The target is an NTF2 domain-containing protein from Sordariales.

Target sequence, which may cover just one domain: MISSGSSHVVSAKSFVEWYYRQINENKPVASGYVNNNATYTKAGHPPADITINGRVVATPEEWDTMLKEQRAQHNTSSSSTLPIGRKPVRYDVDCFDVHVINADYRFAAPQRMIEQHAPTDGVRMMMALTVSGSVYFGASPRSTDDYVIKQHFNDVFILVPNWDVLEKPGARSGRKYLIASHKYRAY

Starting minibinder: KIKIEILSGNPGLTAAVFDKLYESSSDLKNLSKKEKKKLLKSIFKKASKEVKTNAKYAFAPIKKGKEKEYAKRLKKYILKFVFEED

The predicted pose of the binder on its target:
């Protein structure tokens, strides 16, 4: 039902799996934003445009702090602590939409990357990505039906190439695509 | 276990629909099934207009002839997973 051969779909799926796994494992996501990439910052790329439930957030580290505070808020209540094994916050992704905005992305690109990768190669892509799913508070690890609070969430990302990773394929410590814009809503 | 699949094939329409749904979200749980369907119809009408006229959603223009298909898939998702879990 979904084309598995499309480079942007594969890249988007890999990003989605990483992003929400980081959050669910209580690990930071700030390293995935253009703010923390020297190639982009030295070239003059603006900080990622981040909005969380209508609130402008200046840095991805602030978002990491907000996620940490969300976990702390739902780990302890005025009447009880969570039972053993329950997670204060769990994100479950249902689906995503992805579209290549610019297959010939060049901002801060090393000349070799431009020369070695035609636009049709699916390497130098600026992509729009939306992710939809649910966030559960106080949920059982065994069942999504056993929780305290459930919200539906939608994330919108604009992704741009990580030239440092793509140019040096032996480096595995970074994401192939970085976040240049991020809007999160939950209700 | 996360199940990931393409929802509608158009992130611009998806973003517009969820923006409008969020604007209406404070009372969703208090609405009847009939009222939720009426709200959803209104949301899709507004979002369809915004995708065509608002530069904020221009990053993924809707392919001619595909809007009904995209809307149908997105509406099915919202009814099943967003509204029915409430």
């Amino acid at each position: 039902m979904i084309s598995s051969g499309s480079s942007h779909v594969v890249s988007a799926k890999s990003f989605v799996e990483w992003y929400y796994r980081q959050i669910n494992e209580n690990k930071p996501v700030a390293s995935g934003y253009v703010n923390n990439n020297a190639t982009y910052t030295k070239a003059g790329h603006p900080p990622a445009d981040i909005t969380i439930n209508g609130r402008v957030v200046a840095t991805p580290e602030e978002w990491d702090t907000m996620l940490k505070e969300q976990r702390a808020q739902h780990n302890t209540s005025s009447s009880s602590t969570l039972p053993i094994g329950r997670k204060p916050v769990r994100y479950d992704v249902d689906c995503f939409d992805v579209h290549v905005i610019n297959a010939d992305y060049r901002f801060a690109a090393p000349q070799r990357m431009i020369e070695q990768h035609a636009p049709t190669d699916g390497v130098r892509m600026m992509m729009a990505l939306t992710v939809s799913g649910s966030v559960y508070f106080g949920a059982s690890p065994r069942s999504t039906d056993d929780y305290v609070i459930k919200q539906h969430f939608n994330d919108v990302f604009i992704l741009v190439p990580n030239w440092d990773v793509l140019e040096k394929p032996g480096a595995r410590s970074g994401r192939k695509y970085l976040i240049a814009s991020h809007k999160y809503r939950a209700y | 276990k996360i199940k990931i699949e393409i929802l509608s094939g158009n992130p611009g329409l998806t973003a517009a629909v969820f923006d409008k749904l969020y604007e209406s979200s404070s009372d969703l749980k208090n609405l009847s099934k009939k009222e939720k369907k009426k709200l959803l119809k209104s949301i899709f009408k507004k979002a369809s207009k915004e995708v065509k006229t608002n530069a904020k959603y221009a990053f993924a223009p809707i392919k001619k002839g595909k809007e009904k298909e995209y809307a149908k898939r997105l509406k099915k998702y919202i009814l099943k997973f967003v509204f029915e879990e409430d």

All structures and binding effects described here come from computation, not from experiment.

## Mutant 1: Ile4

Swapping the binder's Ile4 to Glu makes predicted affinity fall sharply. In the parent, this loop residue near the N-terminus brushes a target strand at Asp94, Cys95 and Phe96. With glutamate there, the model cannot place the binder reliably. A negative charge is probably unwelcome beside that acidic aspartate and nonpolar ring, and the starting design stays the parent.

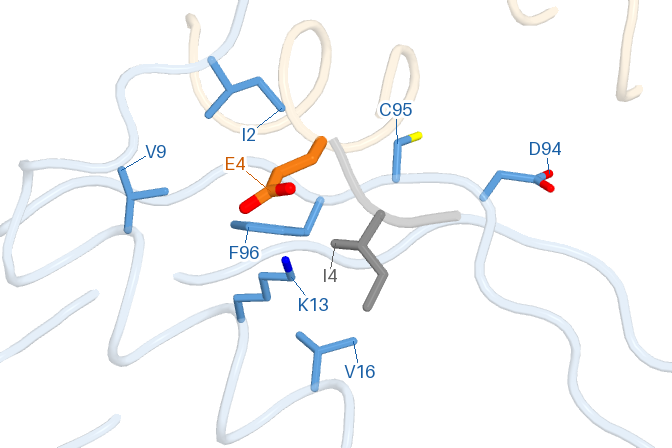
Ile4 to Glu, overlaid on the parent's pose near target Asp94, Cys95 and Phe96, with the old side chain gray, the new one orange and target residues blue. Here and below, any dashes link polar atoms that lie close in one sampled model; the discussion ignores those that don't recur across predictions.

## Mutant 2: Tyr22

Tyr22 to Gln is strongly disfavored by the calculation. From the binder's first helix, the tyrosine hydrogen-bonds to target Asn53 and rests against Asn53, Arg185 and Tyr187. Glutamine can form hydrogen bonds too, yet no convincing complex emerges, which suggests that the broad aromatic ring matters.

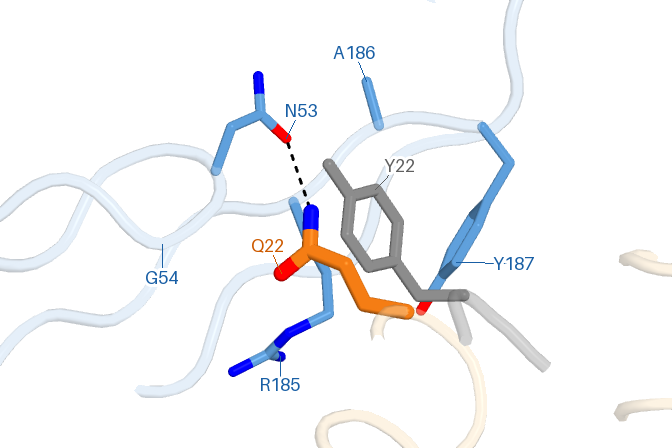
Tyr22 to Gln, with target Asn53, Arg185 and Tyr187.

## Mutant 3: Ile2, Ser25 and Glu85

With Ile2 to Leu, Ser25 to Leu and Glu85 to Arg, the design is much less likely to bind, by the model. In the parent, Ile2 touches target Val93, Ser25 sits against target Tyr187, and Glu85 has no lasting partner. The mutant's placement is uncertain. Leucine may be too bulky for the serine's spot on the first helix, but the three effects cannot be separated.

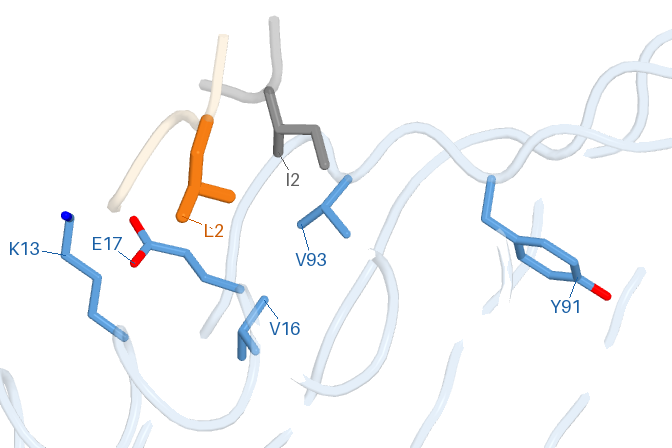
Ile2 to Leu, with target Val16, Glu17 and Val93.

## Mutant 4: Asn10, Phe18 and Lys29

Combining Asn10 to Thr, Phe18 to Val and Lys29 to Leu brings a steep fall in predicted affinity. The parent's Phe18, on the first helix, lies against target His152 and Asn154, while Asn10 only grazes target Asp97 and Lys29 makes no consistent contact. The mutant has no dependable binding arrangement. Valine is short and a poor helix former, so it is a plausible culprit, though it is not tested alone.

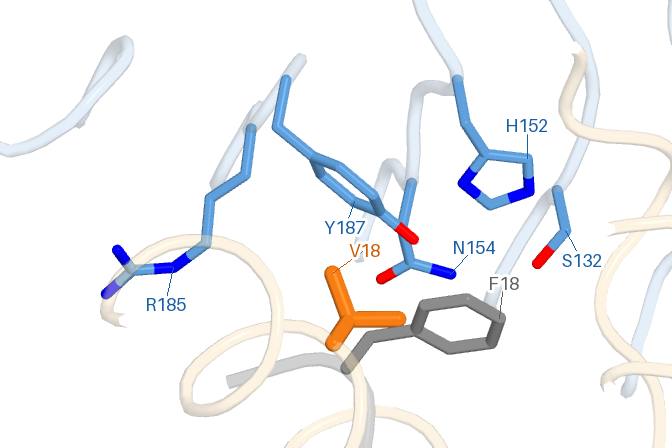
Phe18 to Val, overlaid on the parent's pose near target His152, Asn154 and Tyr187.

## Mutant 5: Glu5

Shortening Glu5 to Asp lowers predicted affinity. Glu5 belongs to the binder's short strand and pairs its backbone with that of target Phe96. Aspartate loses this hydrogen bond and only skims target Cys95 and Phe96, although binder Ile2 picks up a contact with target Glu17. Since the charge is unchanged, aspartate's lower tendency to form strands may be responsible.

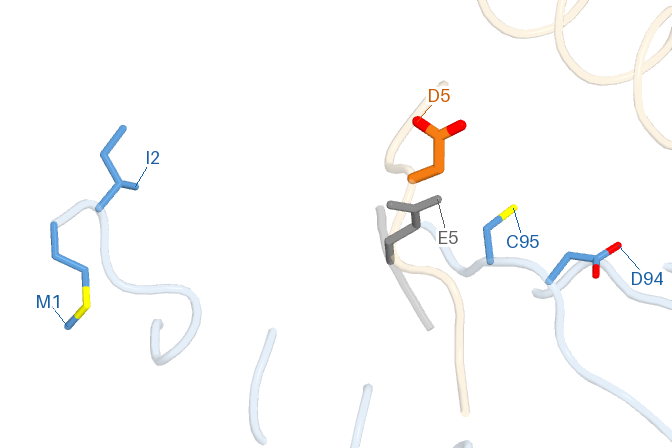
Glu5 to Asp, with target Asp94 and Cys95.

## Mutant 6: Phe18

Phe18 to Gln makes predicted affinity rise sharply. Where phenylalanine simply leans on target His152 and Asn154, glutamine keeps the Asn154 contact and hydrogen-bonds to target Ser132 and Tyr187. This polar patch seems better served by an amide than by a hydrocarbon ring.

Elsewhere, the backbone of binder Val82 gains a hydrogen bond to target His152, while binder Phe59 and Tyr77 lose their packing against target Ile101 and His152, respectively. This mutant becomes the parent.

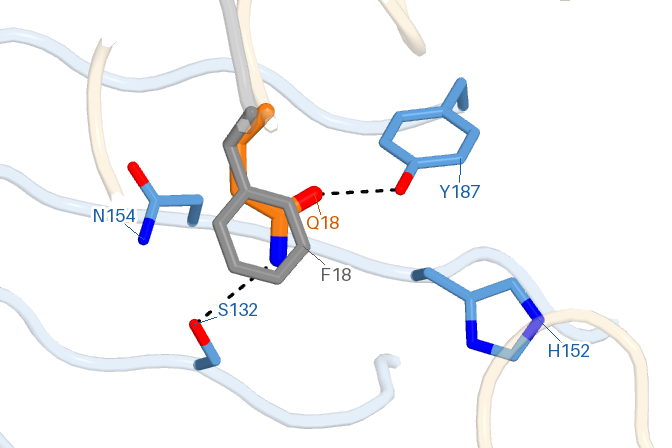
Phe18 to Gln, with target Ser132, His152, Asn154 and Tyr187.

## Mutant 7: Ile4

Trimming Ile4 to Ala leaves the design far less likely to bind, by the model. In the new parent, Ile4 forms backbone hydrogen bonds with target Asp94 and Phe96 and touches Cys95. Alanine could in principle make the same bonds, but the binder no longer docks convincingly. The larger side chain may help hold this stretch against the target.

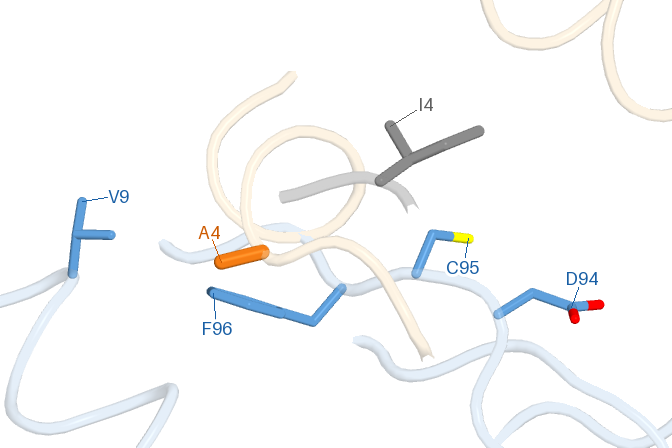
Ile4 to Ala, overlaid on the parent's pose near target Asp94, Cys95 and Phe96.

## Mutant 8: Ile6, Ser25 and Glu84

Together, Ile6 to Leu, Ser25 to Ala and Glu84 to Asp leave predicted affinity about level. Leucine still covers target Val9 and Phe96, though without the backbone bond to Phe96, and alanine still fits against target Tyr187. The shorter aspartate gives up a salt bridge to target Lys150. New contacts from binder Ile4 to target Val16, Val93 and Phe96 may offset the losses. The swaps are not kept.

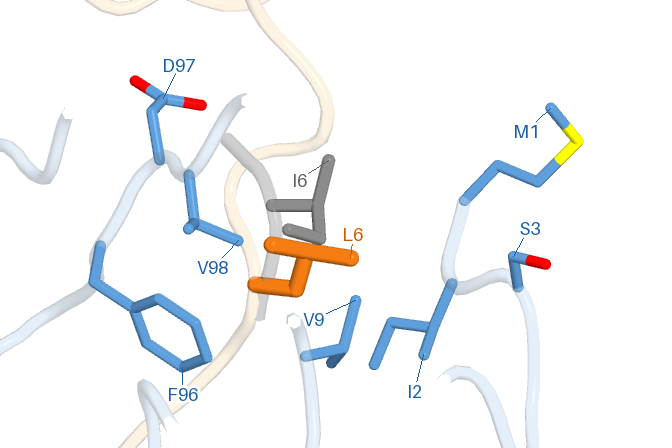
Ile6 to Leu, with target Val9, Phe96 and Asp97.

## Mutant 9: Ile2, Glu5 and Thr14

The combination of Ile2 to Phe, Glu5 to Tyr and Thr14 to Ser is heavily disfavored by the calculation. Phenylalanine keeps contact with target Val16 and Val93 but trades Phe96 for Glu17. Tyrosine touches target Cys95 and cannot replace the glutamate's salt bridge to target Lys13. On the first helix, serine loses the threonine's hydrogen bond to target Asp97.

Binder Lys3 and Ile4 also lose polar links to target Asp94. The losses may add up, and no single swap can take the blame.

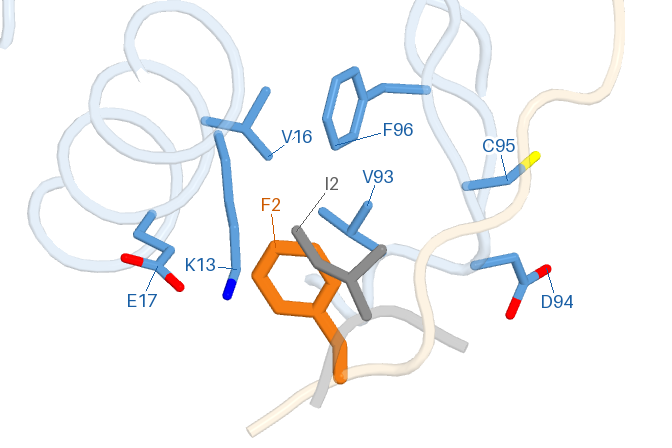
Ile2 to Phe, with target Val16, Glu17, Val93 and Phe96.

## Mutant 10: Ile4, Glu5 and Ile6

With Ile4 to Ala, Glu5 to Tyr and Ile6 to Arg, predicted affinity falls. Ala4 keeps a backbone bond to target Asp94, and Arg6 keeps one to target Phe96. However, position 6 no longer nestles against target Val9 and Phe96, and position 5 loses its salt bridge to target Lys13. The drop is milder than for Ile4 to Ala alone, which the contacts do not explain.

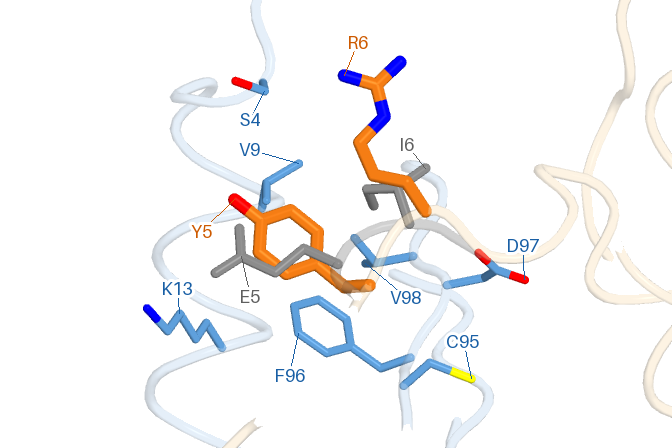
Glu5 to Tyr and Ile6 to Arg, with target Val9, Lys13 and Phe96.

## Mutant 11: Ile6

Ile6 to Tyr makes the design more likely to bind, by the model. Like isoleucine, tyrosine lies against target Val9 and Phe96, and its ring may cover that nonpolar surface better.

The strand pairing also rearranges. Position 6 loses its backbone bond to target Phe96, and binder Glu5 pairs with target Asp94 as binder Lys3 lets go. Binder Ile4 now settles against target Val93 and Phe96. Tyr6 is carried forward alongside Gln18.

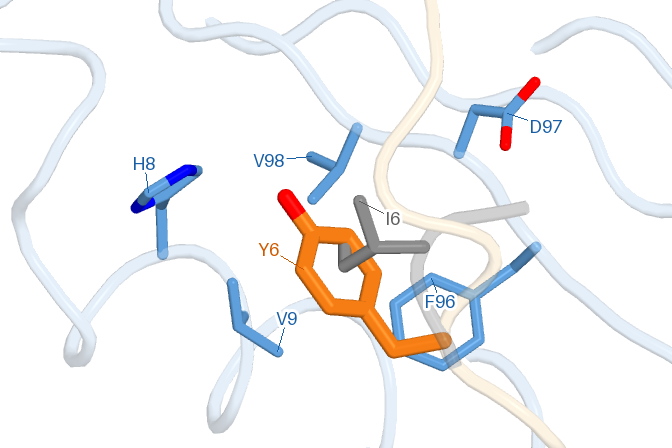
Ile6 to Tyr, with target His8, Val9 and Phe96.

## Mutant 12: Glu5

On its own, Glu5 to Tyr is disfavored by the calculation. The parent's glutamate pairs with the backbones of target Asp94 and Phe96 and touches Cys95, whereas tyrosine retains only the Phe96 bond. Farther away, binder Thr14 and Gln18 lose hydrogen bonds to target Asp97 and Ser132, hinting that the ring disturbs how the whole binder sits.

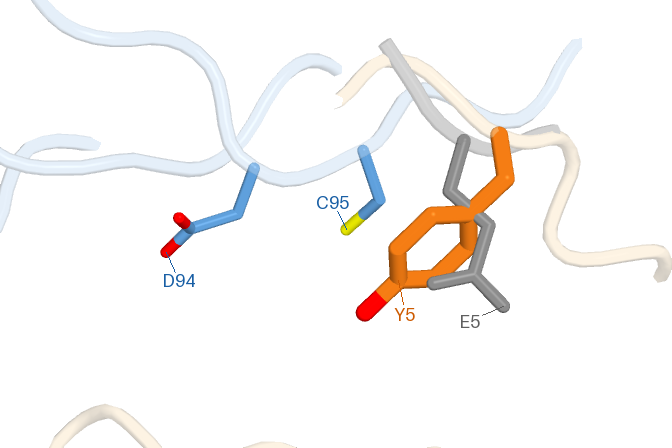
Glu5 to Tyr, with target Asp94 and Cys95.

## Mutant 13: Ile4

When Ile4 to Ala is made in the parent carrying Tyr6, predicted affinity falls steeply. Here the isoleucine is tucked against target Val16, Val93 and Phe96, and without it the model finds no trustworthy fit. Alanine's methyl group is probably too small to fill this hydrophobic patch.

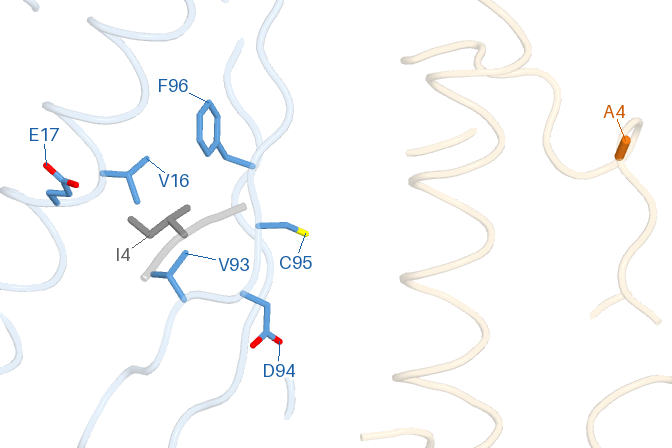
Ile4 to Ala, overlaid on the parent's pose near target Val16, Val93 and Phe96.

## Mutant 14: Leu7, Ser8 and Lys56

With Leu7 to Gln, Ser8 to Glu and Lys56 to Glu, predicted affinity rises. Gln7 preserves the strand's contact with target Cys95 and its backbone bond to Phe96, and position 8 remains only lightly engaged. The clearest change is in the loop at position 56, where lysine sits near the like charge of target Lys183 and glutamate forms a salt bridge with it.

Turning repulsion into attraction is a likely contributor, though no mutant isolates it. The backbones of binder Gly9 and Pro61 also gain hydrogen bonds to target His99, while binder Pro11 loses some packing. All three swaps pass into the new parent.

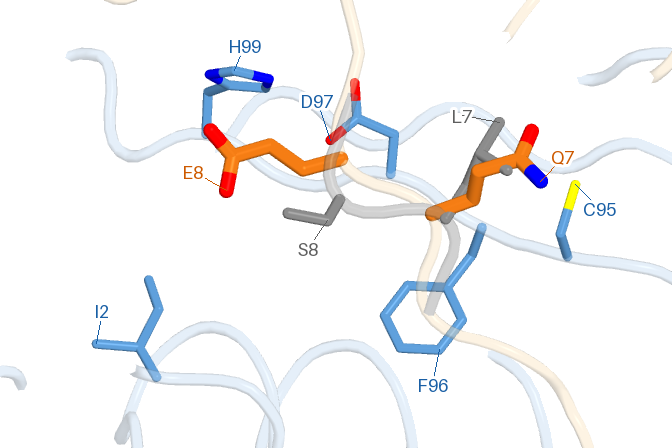
Leu7 to Gln and Ser8 to Glu, with target Cys95, Phe96, Asp97 and His99.

## Mutant 15: Ile4

After Ile4 to Met, the design is about as likely to bind as its parent, by the model. Methionine keeps the contacts with target Val16, Glu17, Val93 and Phe96 and also reaches Lys13. The patch appears to need nonpolar bulk more than isoleucine's exact shape. The parent keeps Ile4.

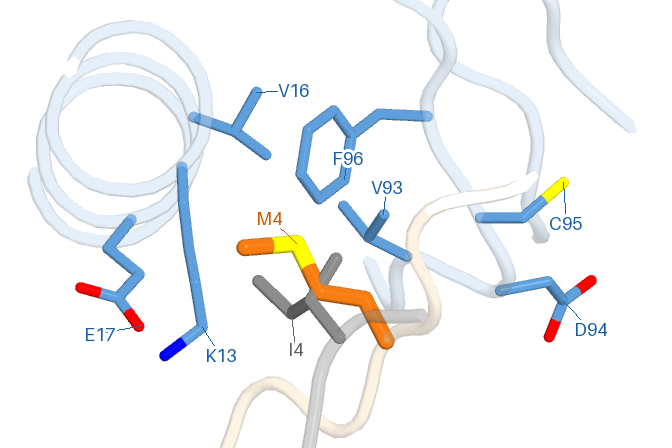
Ile4 to Met, with target Lys13, Val16, Glu17, Val93 and Phe96.

## Mutant 16: Asp19

Asp19 to Gln leaves predicted affinity essentially unchanged. From the first helix, aspartate forms salt bridges with target Lys183 and Arg185. Neutral glutamine hydrogen-bonds to Arg185 instead, and binder Tyr22 gains a bond to the backbone of target Asn53. These may make up for the missing charge, but the swap is not adopted.

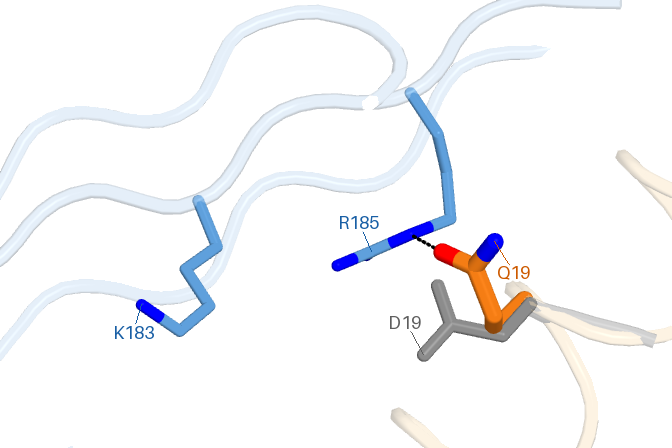
Asp19 to Gln, with target Lys183 and Arg185.

## Mutant 17: Ala60

Changing Ala60 to Asn lowers predicted affinity. This loop alanine makes only glancing contact with target His99, Ile101 and Ala128. Asparagine does more locally, bonding to the backbone of target Val100 and pressing against Ile101, and binder Glu8 and Gly9 add hydrogen bonds too.

However, binder Ile4 loses contact with target Val16 and Phe96, and binder Tyr6 with target Val9. The new polar bonds seem to come at the cost of more valuable hydrophobic packing, and the parent stands.

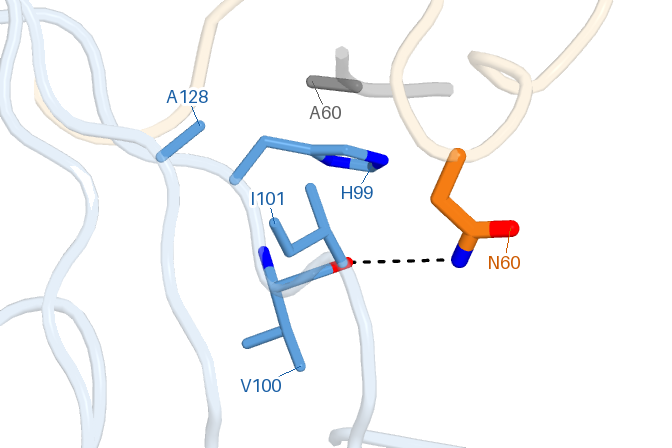
Ala60 to Asn, with target His99, Val100, Ile101 and Ala128.

## What this target wants

The best design is mutant 14, which the calculation strongly favors over the start. It carries Ile6 to Tyr, Leu7 to Gln, Ser8 to Glu, Phe18 to Gln and Lys56 to Glu, and its interface is modelled with confidence.

Final sequence: KIKIEYQEGNPGLTAAVQDKLYESSSDLKNLSKKEKKKLLKSIFKKASKEVKTNAEYAFAPIKKGKEKEYAKRLKKYILKFVFEED

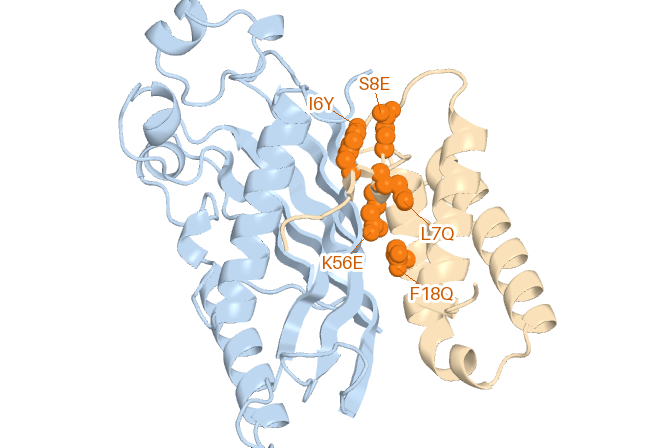
The final complex, with the target pale blue, the binder pale orange and side chains that differ from the start as orange spheres.

The predictions favor a short binder strand, positions 5 to 7, that pairs with the target's backbone at Asp94 and Phe96. Alongside it, they favor a sizeable nonpolar residue at binder position 4, Ile or Met, against target Val16, Val93 and Phe96, and tyrosine at position 6 over target Val9 and Phe96. Glutamate does best of the residues tried at position 5.

On the binder's first helix, the calculation prefers polar glutamine at position 18, facing target Asn154 and Tyr187, and aromatic tyrosine at 22, against target Asn53, Arg185 and Tyr187. Position 19 accepts Asp or Gln as a partner for target Arg185. Evidence from combined swaps, which is less certain, points to a small residue at binder position 25 and an acidic one at 56, opposite target Lys183.

By these predictions, the things to avoid in the binder are alanine or a negative charge at position 4, Asp or Tyr at 5, loss of the ring at 22, and new hydrogen bonds around position 60 that come at the expense of the hydrophobic contacts at 4 and 6.